# Side-chain changes in a minibinder against a CBS domain-containing protein

The target is a CBS domain-containing protein from Myxococcota, or possibly one domain of it.

Target sequence: MTLSPHTIGSDQKLTLAHKMMREYHLRHLPVLRAGELVGVLSERDLFFLESVAGVDVDIDAVSEAMTADVYTAHPEDYVRDVARVMSLRRYGCAVVMEDSRLLGIFTATDALRYLAEALV

Starting 84-residue minibinder: GLSIRVSRDGDALVVDIQRKAGPTLRFVYDADARTFERVGGASRVEVPAAEFLRRIRRALEVFPEEVDPETFSQFRELARLLAR

Here is the predicted structure of the unmutated complex.
């Protein structure tokens, strides 16, 4: 649902991820390497790594926390099908892609918003 | 899900922790220092064994829906091995 999302590089530092999530009120960041989607970094991923392992956010990279199993969707996919996969596979988001171009991100919150509006 | 695997590499106690499809976090126990050190990270972070157990216990409480069935038994075994 969010078009032209903020992204982060896999080799960038965790401190940048924290700054972006706070500044832009984000819970997920698509992760790129050489312009290609290689993962998603979530607020829960950061919390897990930092609470269990401890980190130096100025040294440790996004790739150490990110999830490489990325659920991707096409802009023409039906929302109900995307939401179903997200529910069954427990994905917090779907990265919307078209021909290797990252168009946006669709979150579980977005899915709930669509359902709420459809039920009016 | 959230899994814990306790193993040995020679005499060294090793703990692998993985959440869902994220990276496996590997920790090696230093019995002389009584600390765990994460292997493979850019930074060098050592954690006292007692604090490590507390952090794992907290993670199990925060992510209860993700915890694999075997993880609790692995955590108990780890706690038993470290009790001294």
């Amino acid at each position: 649902m969010t078009l032209s999302p903020h992204t982060i590089g896999s080799d960038q530092k965790l401190t940048l991820a924290h700054k972006m999530m706070r500044e832009y009120h984000l819970r997920h960041l698509p992760v790129l390497r050489a312009g290609e989607l290689v993962g998603v970094l979530s607020e829960r991923d950061l919390f897990f790594l930092e609470s269990v392992a401890g980190v130096d956010v100025d040294i440790d990279a996004v790739s150490e926390a990110m999830t490489a199993d990325v659920y991707t969707a096409h802009p023409e996919d039906y929302v109900r099908d995307v939401a179903r996969v997200m529910s069954l596979r427990r994905y917090g988001c779907a990265v919307v892609m078209e021909d290797s171009r990252l168009l946006g991100i669709f979150t579980a919150t977005d899915a709930l918003r669509y359902l709420a509006e459809a039920l009016v | 899900g959230l899994s814990i695997r306790v193993s040995r590499d020679g005499d060294a106690l090793v703990v692998d922790i993985q959440r869902k499809a994220g990276p496996t976090l590997r920790f090696v126990y230093d019995a002389d220092a009584r600390t765990f050190e994460r292997v493979g990270g850019a930074s060098r972070v050592e954690v006292p064994a007692a604090e490590f157990l507390r952090r794992i216990r907290r993670a199990l409480e925060v992510f209860p829906e993700e915890v694999d069935p075997e993880t609790f038994s692995q955590f108990r075994e780890l706690a038993r091995l470290l009790a001294r």

The site centres on a target helix bearing hydrophobic Phe47, Phe48, Leu49, Val52 and Ala53 beside charged Arg44 and Asp45. An acidic stretch of the target follows, with Asp60, Glu64 and Asp69.

All structures and binding outcomes here are computed rather than measured. Each variant is made from, and compared with, the baseline, meaning the best design so far. Below, residues belong to the binder unless marked as the target's.

## Ile17 to Glu, Ala21 to Met, Ala42 to Glu

This variant is predicted to lose much of its affinity, and has no reliable bound structure. In the baseline, Ile17 rests on target Phe48, Ala21 on target Asp69, and Ala42 hydrogen-bonds through its backbone to target Asp60 and Glu64. The glutamates plausibly suit neither the aromatic ring nor the acids.

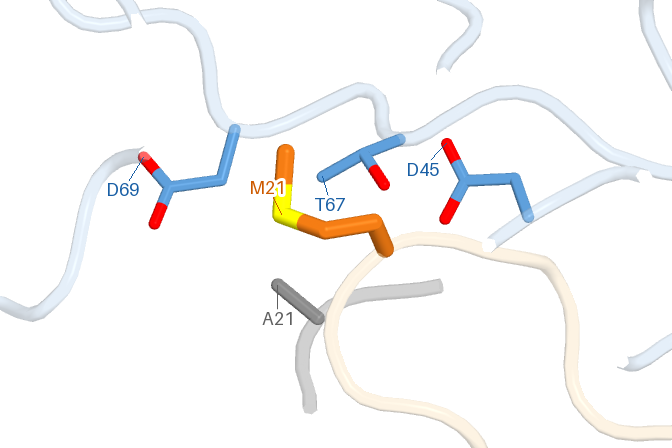
Ala21 to Met laid onto the earlier design's pose, with the old side chain gray, the new one orange, and target Asp45, Thr67 and Asp69 blue. In every panel, a dashed line is a polar contact in that particular model; the discussion ignores those that don't recur across predictions.

## Pro23 to Leu, Leu25 to Gln, Ser43 to Asp

Carrying these changes, the binder is greatly impaired in predicted binding, and its placement is uncertain. Beforehand, Pro23 meets target Ala65, Leu25 covers target Phe48 and Leu49, and Ser43 hydrogen-bonds to target Asp60. Glutamine may weaken the hydrophobic contact, while aspartate would face a like charge.

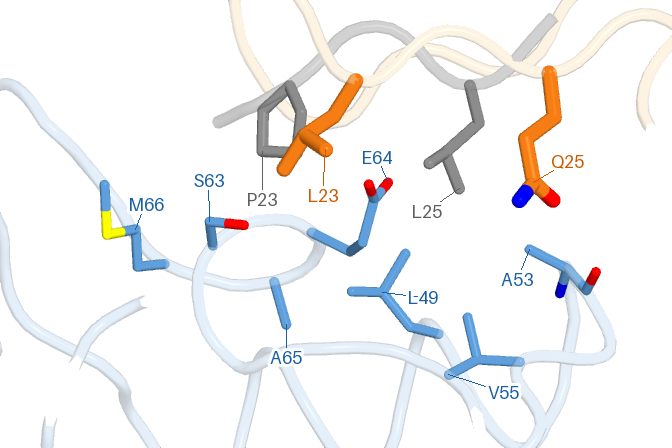
Pro23 to Leu and Leu25 to Gln, with target Leu49, Ala53, Glu64 and Ala65.

## Ala21 to Lys, Pro23 to Gly, Ser43 to Met

Three loop residues change, and the computed outcome is a steep decline in binding, with no dependable pose. Glycine may loosen the loop that meets target Ala65 and Asp69, and methionine lacks the hydroxyl that serine offers target Asp60. The individual effects cannot be separated.

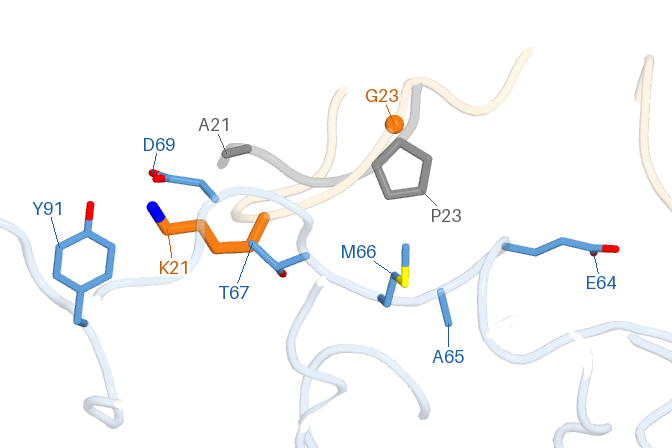
Ala21 to Lys and Pro23 to Gly laid onto the earlier design's pose, with target Ala65, Thr67 and Asp69.

## Ile17 to Asp, Leu25 to Arg, Phe63 to Ser

This variant is expected to lose affinity heavily. All three original side chains contact target Phe48, and Phe63 also meets target Arg44 and Phe47. No clear complex emerges, probably because charged and small polar groups cannot replace that hydrophobic cover.

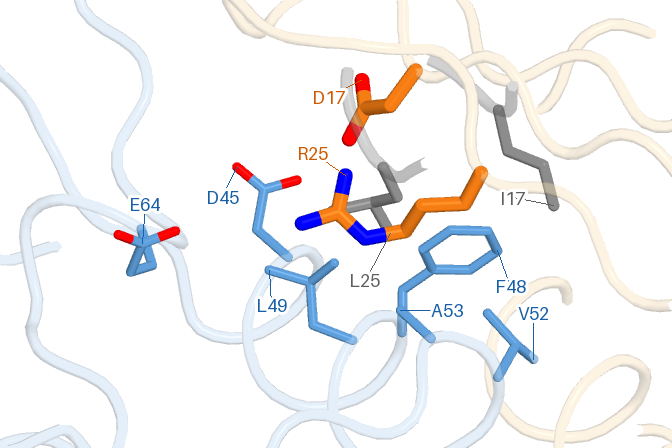
Leu25 to Arg and Ile17 to Asp, with target Asp45, Phe48, Leu49 and Val52.

## Leu2 to Ile, Lys20 to Ala, Arg55 to Ala

With these changes, modelled binding is severely impaired and the binder cannot be placed reliably. In the baseline, Leu2 touches target Phe48, Lys20 hydrogen-bonds to the backbone of target Arg90, and Arg55 lies against target Val52. The alanines presumably fall short of these partners, although the reshaped residue 2 may also contribute.

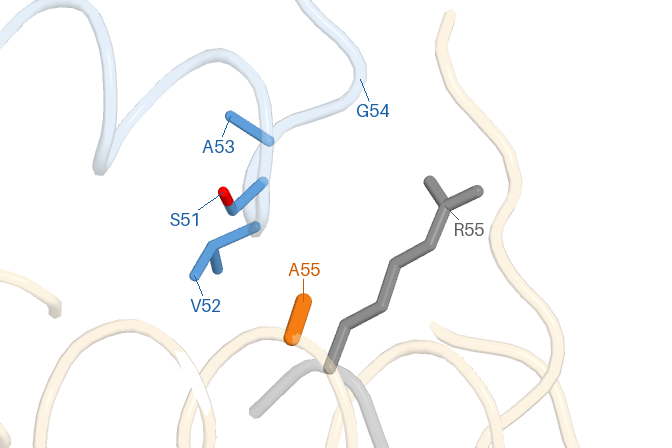
Arg55 to Ala, with target Ser51, Val52, Ala53 and Gly54.

## Glu46 to Ile, Glu65 to Asp, Phe72 to Val

These changes are made together, and the predicted outcome is improved binding. Glu65 forms a salt bridge with target Arg44 and a backbone hydrogen bond to target Arg90, whereas the shorter Asp65 has no lasting contact. Positions 46 and 72 have none before or after.

Elsewhere, Arg55 gains hydrogen bonds to the backbone of target Val52 and Ala53, while Ser43 leaves target Ile59 and Val45 leaves target Gly54. The benefit may be indirect, and no single change can be credited. All three enter the baseline.

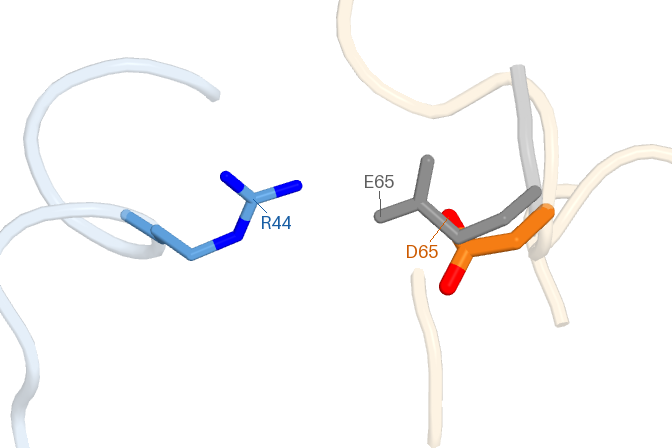
Glu65 to Asp, with target Arg44.

## Ala21 to Ile, Ala59 to Tyr, Phe63 to Lys

The variant is predicted to bind far more weakly than the new baseline, and lacks a trustworthy pose. Ala21 adjoins target Ala68 and Asp69, and Ala59 grazes target Phe48 and Val52, where tyrosine may be too bulky. Lys63 would replace an aromatic contact with a positive charge near target Arg44.

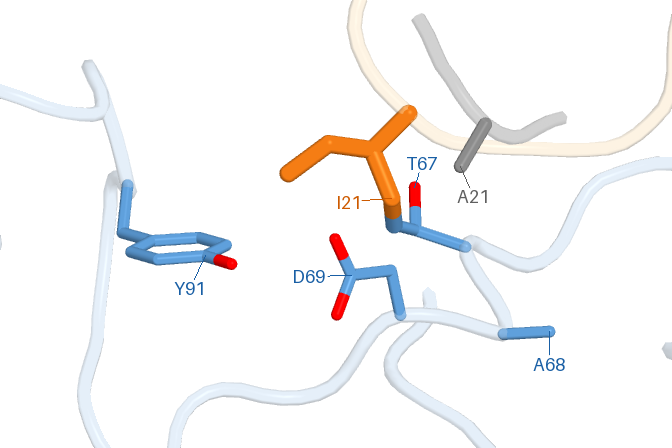
Ala21 to Ile, with target Thr67, Ala68, Asp69 and Tyr91.

## Phe52 to Leu

Carrying Leu52, the binder is improved in predicted binding. Phe52 makes no persistent contact, and leucine only brushes target Val52. Elsewhere, Arg38 gains a salt bridge to target Asp60, Ala42 settles against that same residue, and Ser43 returns to target Ile59, although Arg55 loses its hydrogen bond to target Ala53. The smaller hydrophobic side chain may let the binder seat better against the acidic loop. This change is carried forward.

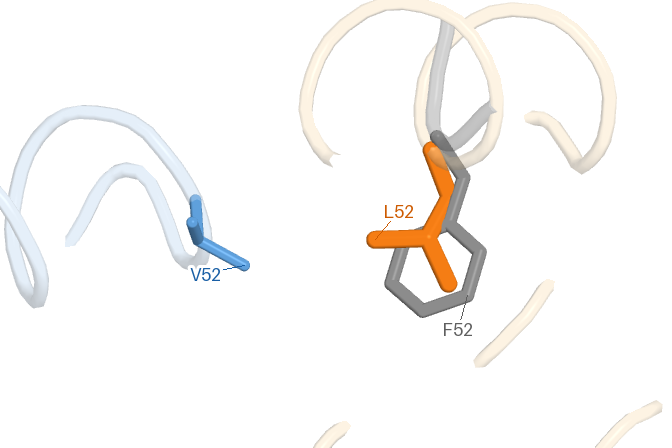
Phe52 to Leu, with target Val52.

## Leu2 to Glu, Leu52 to Gln, Phe63 to Met

Three hydrophobic residues are replaced, and the result is a large decline in computed binding. Glu2 stays on target Phe48 and adds a salt bridge to target Arg44, while Gln52 hydrogen-bonds to the backbone of target Val52. However, Met63 keeps only target Phe48, giving up target Arg44 and Phe47, and Ala21 and Pro23 lose their contacts with target Asp69 and Ala65. The new polar bonds apparently do not repay the lost packing.

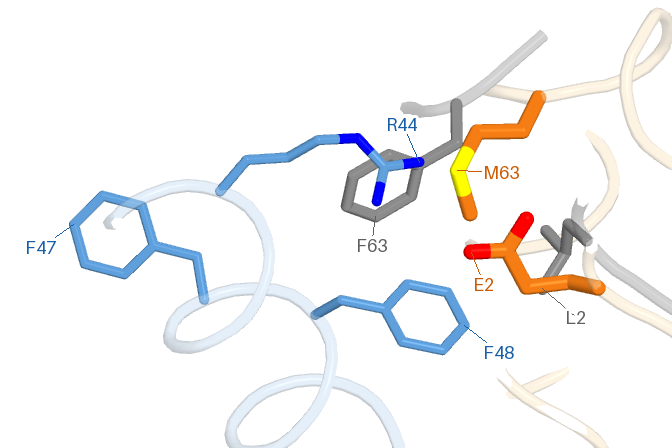
Phe63 to Met and Leu2 to Glu, with target Arg44, Phe47 and Phe48.

## Ile17 to Trp, Arg38 to His, Ser43 to Lys

This variant is expected to lose much of the baseline's affinity, and its binding mode is unresolved. Tryptophan may crowd target Phe48, where Ile17 fits. Histidine, shorter and mostly neutral, is unlikely to preserve the salt bridges from Arg38 to target Asp60 and Glu64. Lys43 matches the local acids in charge but removes the serine hydroxyl.

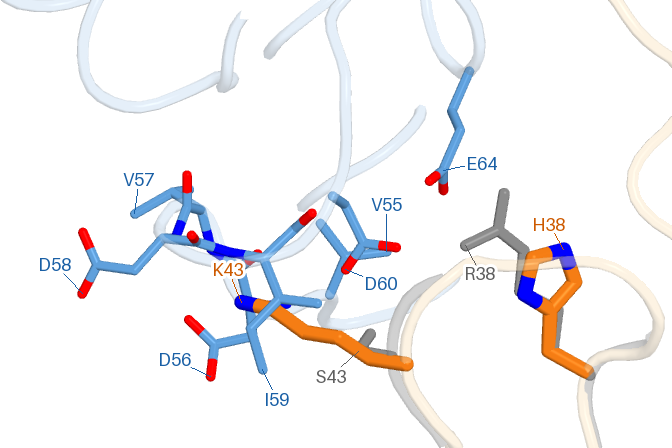
Ser43 to Lys and Arg38 to His laid onto the earlier design's pose, with target Ile59, Asp60 and Glu64.

## Arg19 to Tyr, Gly22 to Asp, Leu52 to Ile

With these changes, the binder is strongly impaired in modelled binding and finds no convincing position. Arg19 lies along target Arg44 and Phe48 and pairs with target Asp45, a salt bridge that tyrosine cannot make. Gly22 skims target Met66 and Thr67, and Leu52 skims target Val52, so their replacements may act more through the binder's own shape.

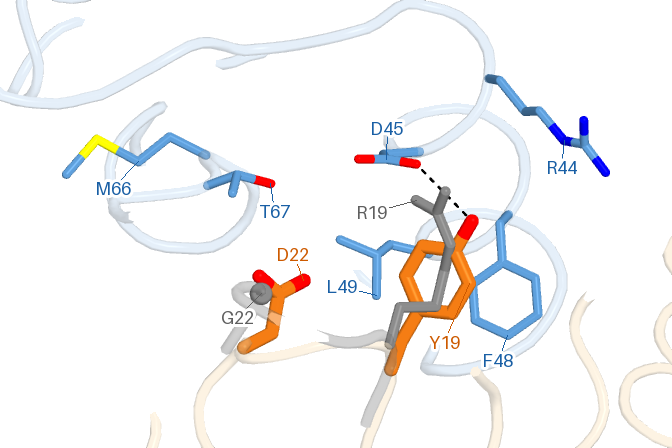
Arg19 to Tyr and Gly22 to Asp, with target Arg44, Asp45, Phe48, Met66 and Thr67.

## Ser3 to Ala

A hydroxyl is removed from the first strand, and the predicted outcome is essentially no change in binding. Neither residue engages the target steadily, which fits the result. The baseline keeps Ser3.

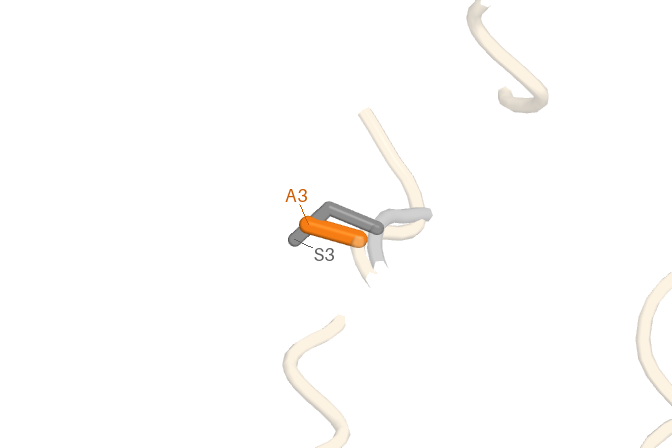
Ser3 to Ala, with no target residue near enough to draw.

## Ala21 to Gln, Leu25 to Lys, Ser43 to Asp

This variant is predicted to suffer a large loss of affinity, with no well-defined complex. Leu25 now contacts target Phe48, Leu49 and Val52, where burying lysine would be costly. Asp43 may repel target Asp60. The part played by Gln21, at a position facing target Asp69, is unknown.

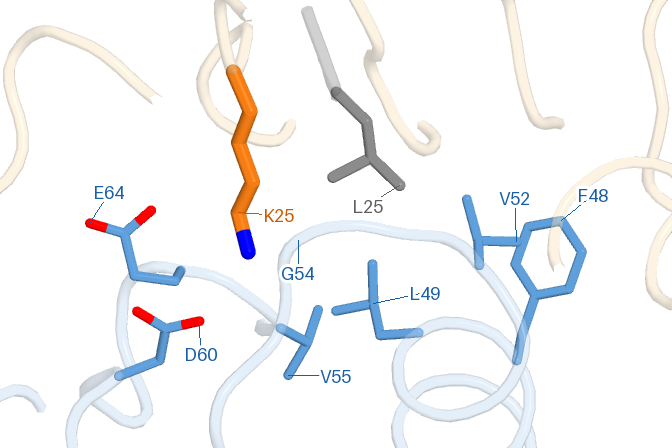
Leu25 to Lys, with target Phe48, Leu49 and Val52.

## Ile4 to Leu

Carrying Leu4, the binder is about unchanged in computed binding. Neither isomer makes a stable target contact from this first-strand position. Val45 picks up a contact with target Val55 without evident benefit, and Ile4 is retained.

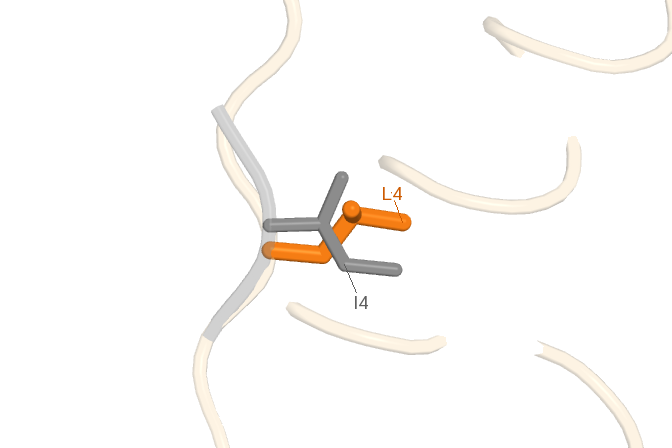
Ile4 to Leu, with no target residue close enough to show.

## Ala21 to Arg, Leu25 to Ile, Ala42 to Ile

Three interface residues change, and predicted binding stays about the same. Arg21 keeps the contact with target Asp69 and adds a salt bridge to it, packing against target Tyr91, and hydrogen bonds with target Thr67 and Arg89. Ile25 and Ile42 preserve their predecessors' contacts.

Meanwhile, Phe27 loses target Val52 and Arg38 loses its salt bridge to target Asp60, perhaps offsetting the gains. Positions 21 and 42 can evidently hold larger residues, so bulk there is an unlikely general cause of the earlier losses. The changes are not adopted.

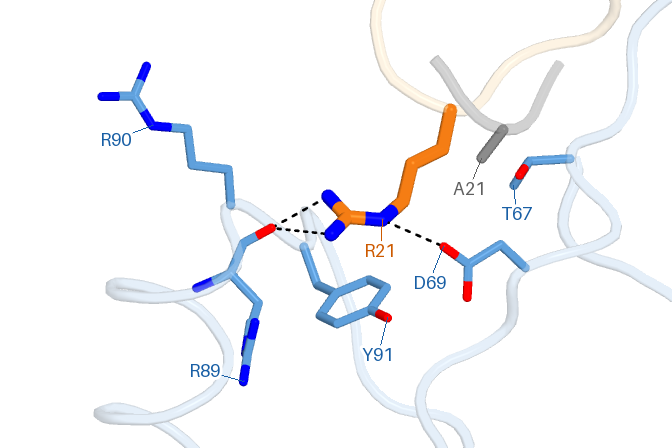
Ala21 to Arg, with target Thr67, Asp69, Arg89 and Tyr91.

## Ala59 to Leu

The Leu59 variant is expected to keep roughly the baseline's affinity. From the first helix, alanine contacts target Phe48, and leucine also reaches target Val52. Val45 gains target Ala53, but Leu2 and Phe63 lose target Phe48, suggesting that packing is merely redistributed. Ala59 stays.

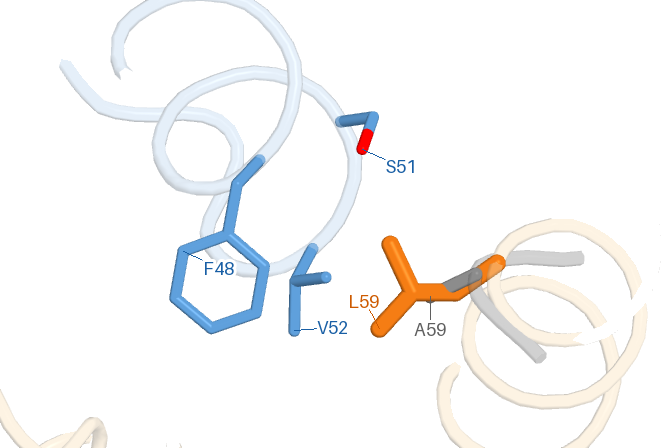
Ala59 to Leu, with target Phe48, Ser51 and Val52.

## Gly41 to Asn

Carrying Asn41, the binder is greatly impaired in predicted binding. Both residues make only glancing contact with target Asp60 and Glu64. However, Arg38 trades its salt bridge to target Asp60 for contact with target Ala53, Ala42 loses target Ile59, and Phe27 loses target Val52. Glycine probably permits a loop conformation that positions its neighbours.

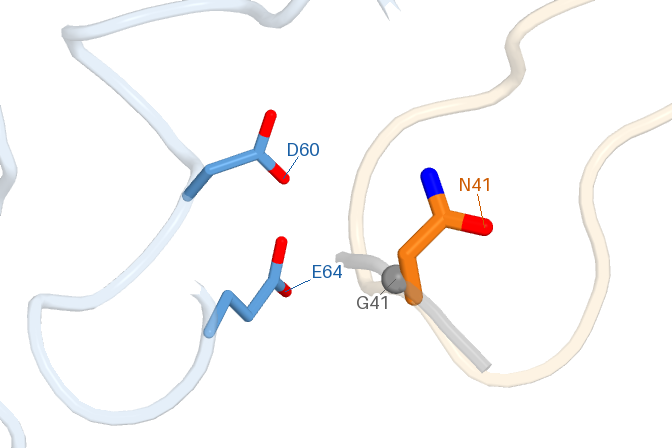
Gly41 to Asn, with target Asp60 and Glu64.

## Leu25 to Val, Val62 to Thr, Phe63 to Tyr

Three residues are exchanged for close relatives, and the modelled outcome is a sharp decline in binding. Val25 meets target Ala53 in place of target Phe48, Leu49 and Val52. Thr62 and Tyr63 both lose target Phe47, though Tyr63 retains target Arg44 and Phe48. Ile17, Phe27 and Ala42 also lose packing. A shorter side chain and added hydroxyls seem ill suited to this hydrophobic face.

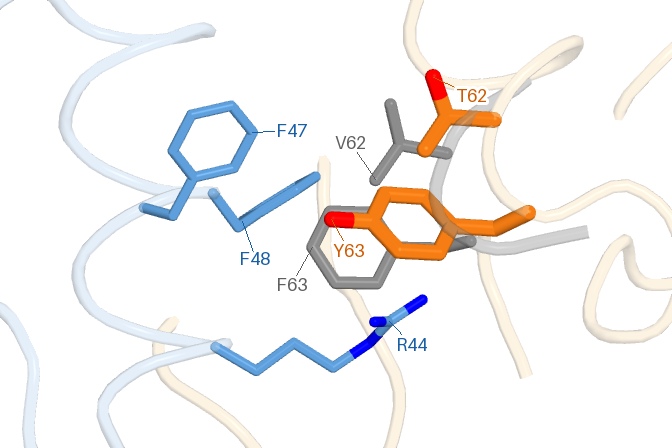
Phe63 to Tyr and Val62 to Thr, with target Arg44, Phe47 and Phe48.

## The final design and what the target favors

The best design carries Glu46 to Ile, Phe52 to Leu, Glu65 to Asp and Phe72 to Val. It is predicted to bind far better than the start, with a confidently modelled interface.

Final sequence: GLSIRVSRDGDALVVDIQRKAGPTLRFVYDADARTFERVGGASRVIVPAAELLRRIRRALEVFPDEVDPETVSQFRELARLLAR

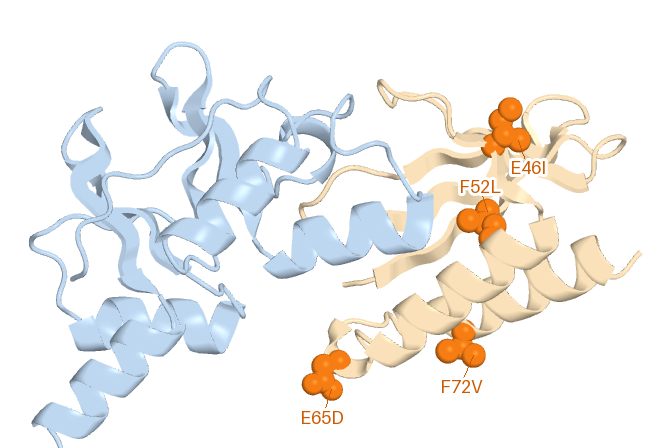
The final complex, with the target pale blue, the binder pale orange, and side chains that differ from the start as orange spheres.

The predictions favor hydrophobic cover for the target helix: Leu2, Ile17, Leu25, Ala59 and Phe63 around target Phe48, Val62 and Phe63 on target Phe47, and Phe27 on target Val52 and Ala53. Around this core they favor complementary polar groups. Arg19 pairs with target Asp45, Glu66 with target Arg44, and Arg55 with the backbone of target Val52. Arg38 and the loop from Gly41 to Ser43 hold target Asp60 and Glu64.

The predicted gains come from positions with little direct contact, and leave this core in place. Extra contacts from positions 21 and 59 bring no net benefit. The predictions argue against replacing Gly41 with asparagine and, on the evidence of combined changes only, against charged or polar residues in the hydrophobic patch, shortening Leu25, or giving up Phe63, Ser43 or the interface arginines.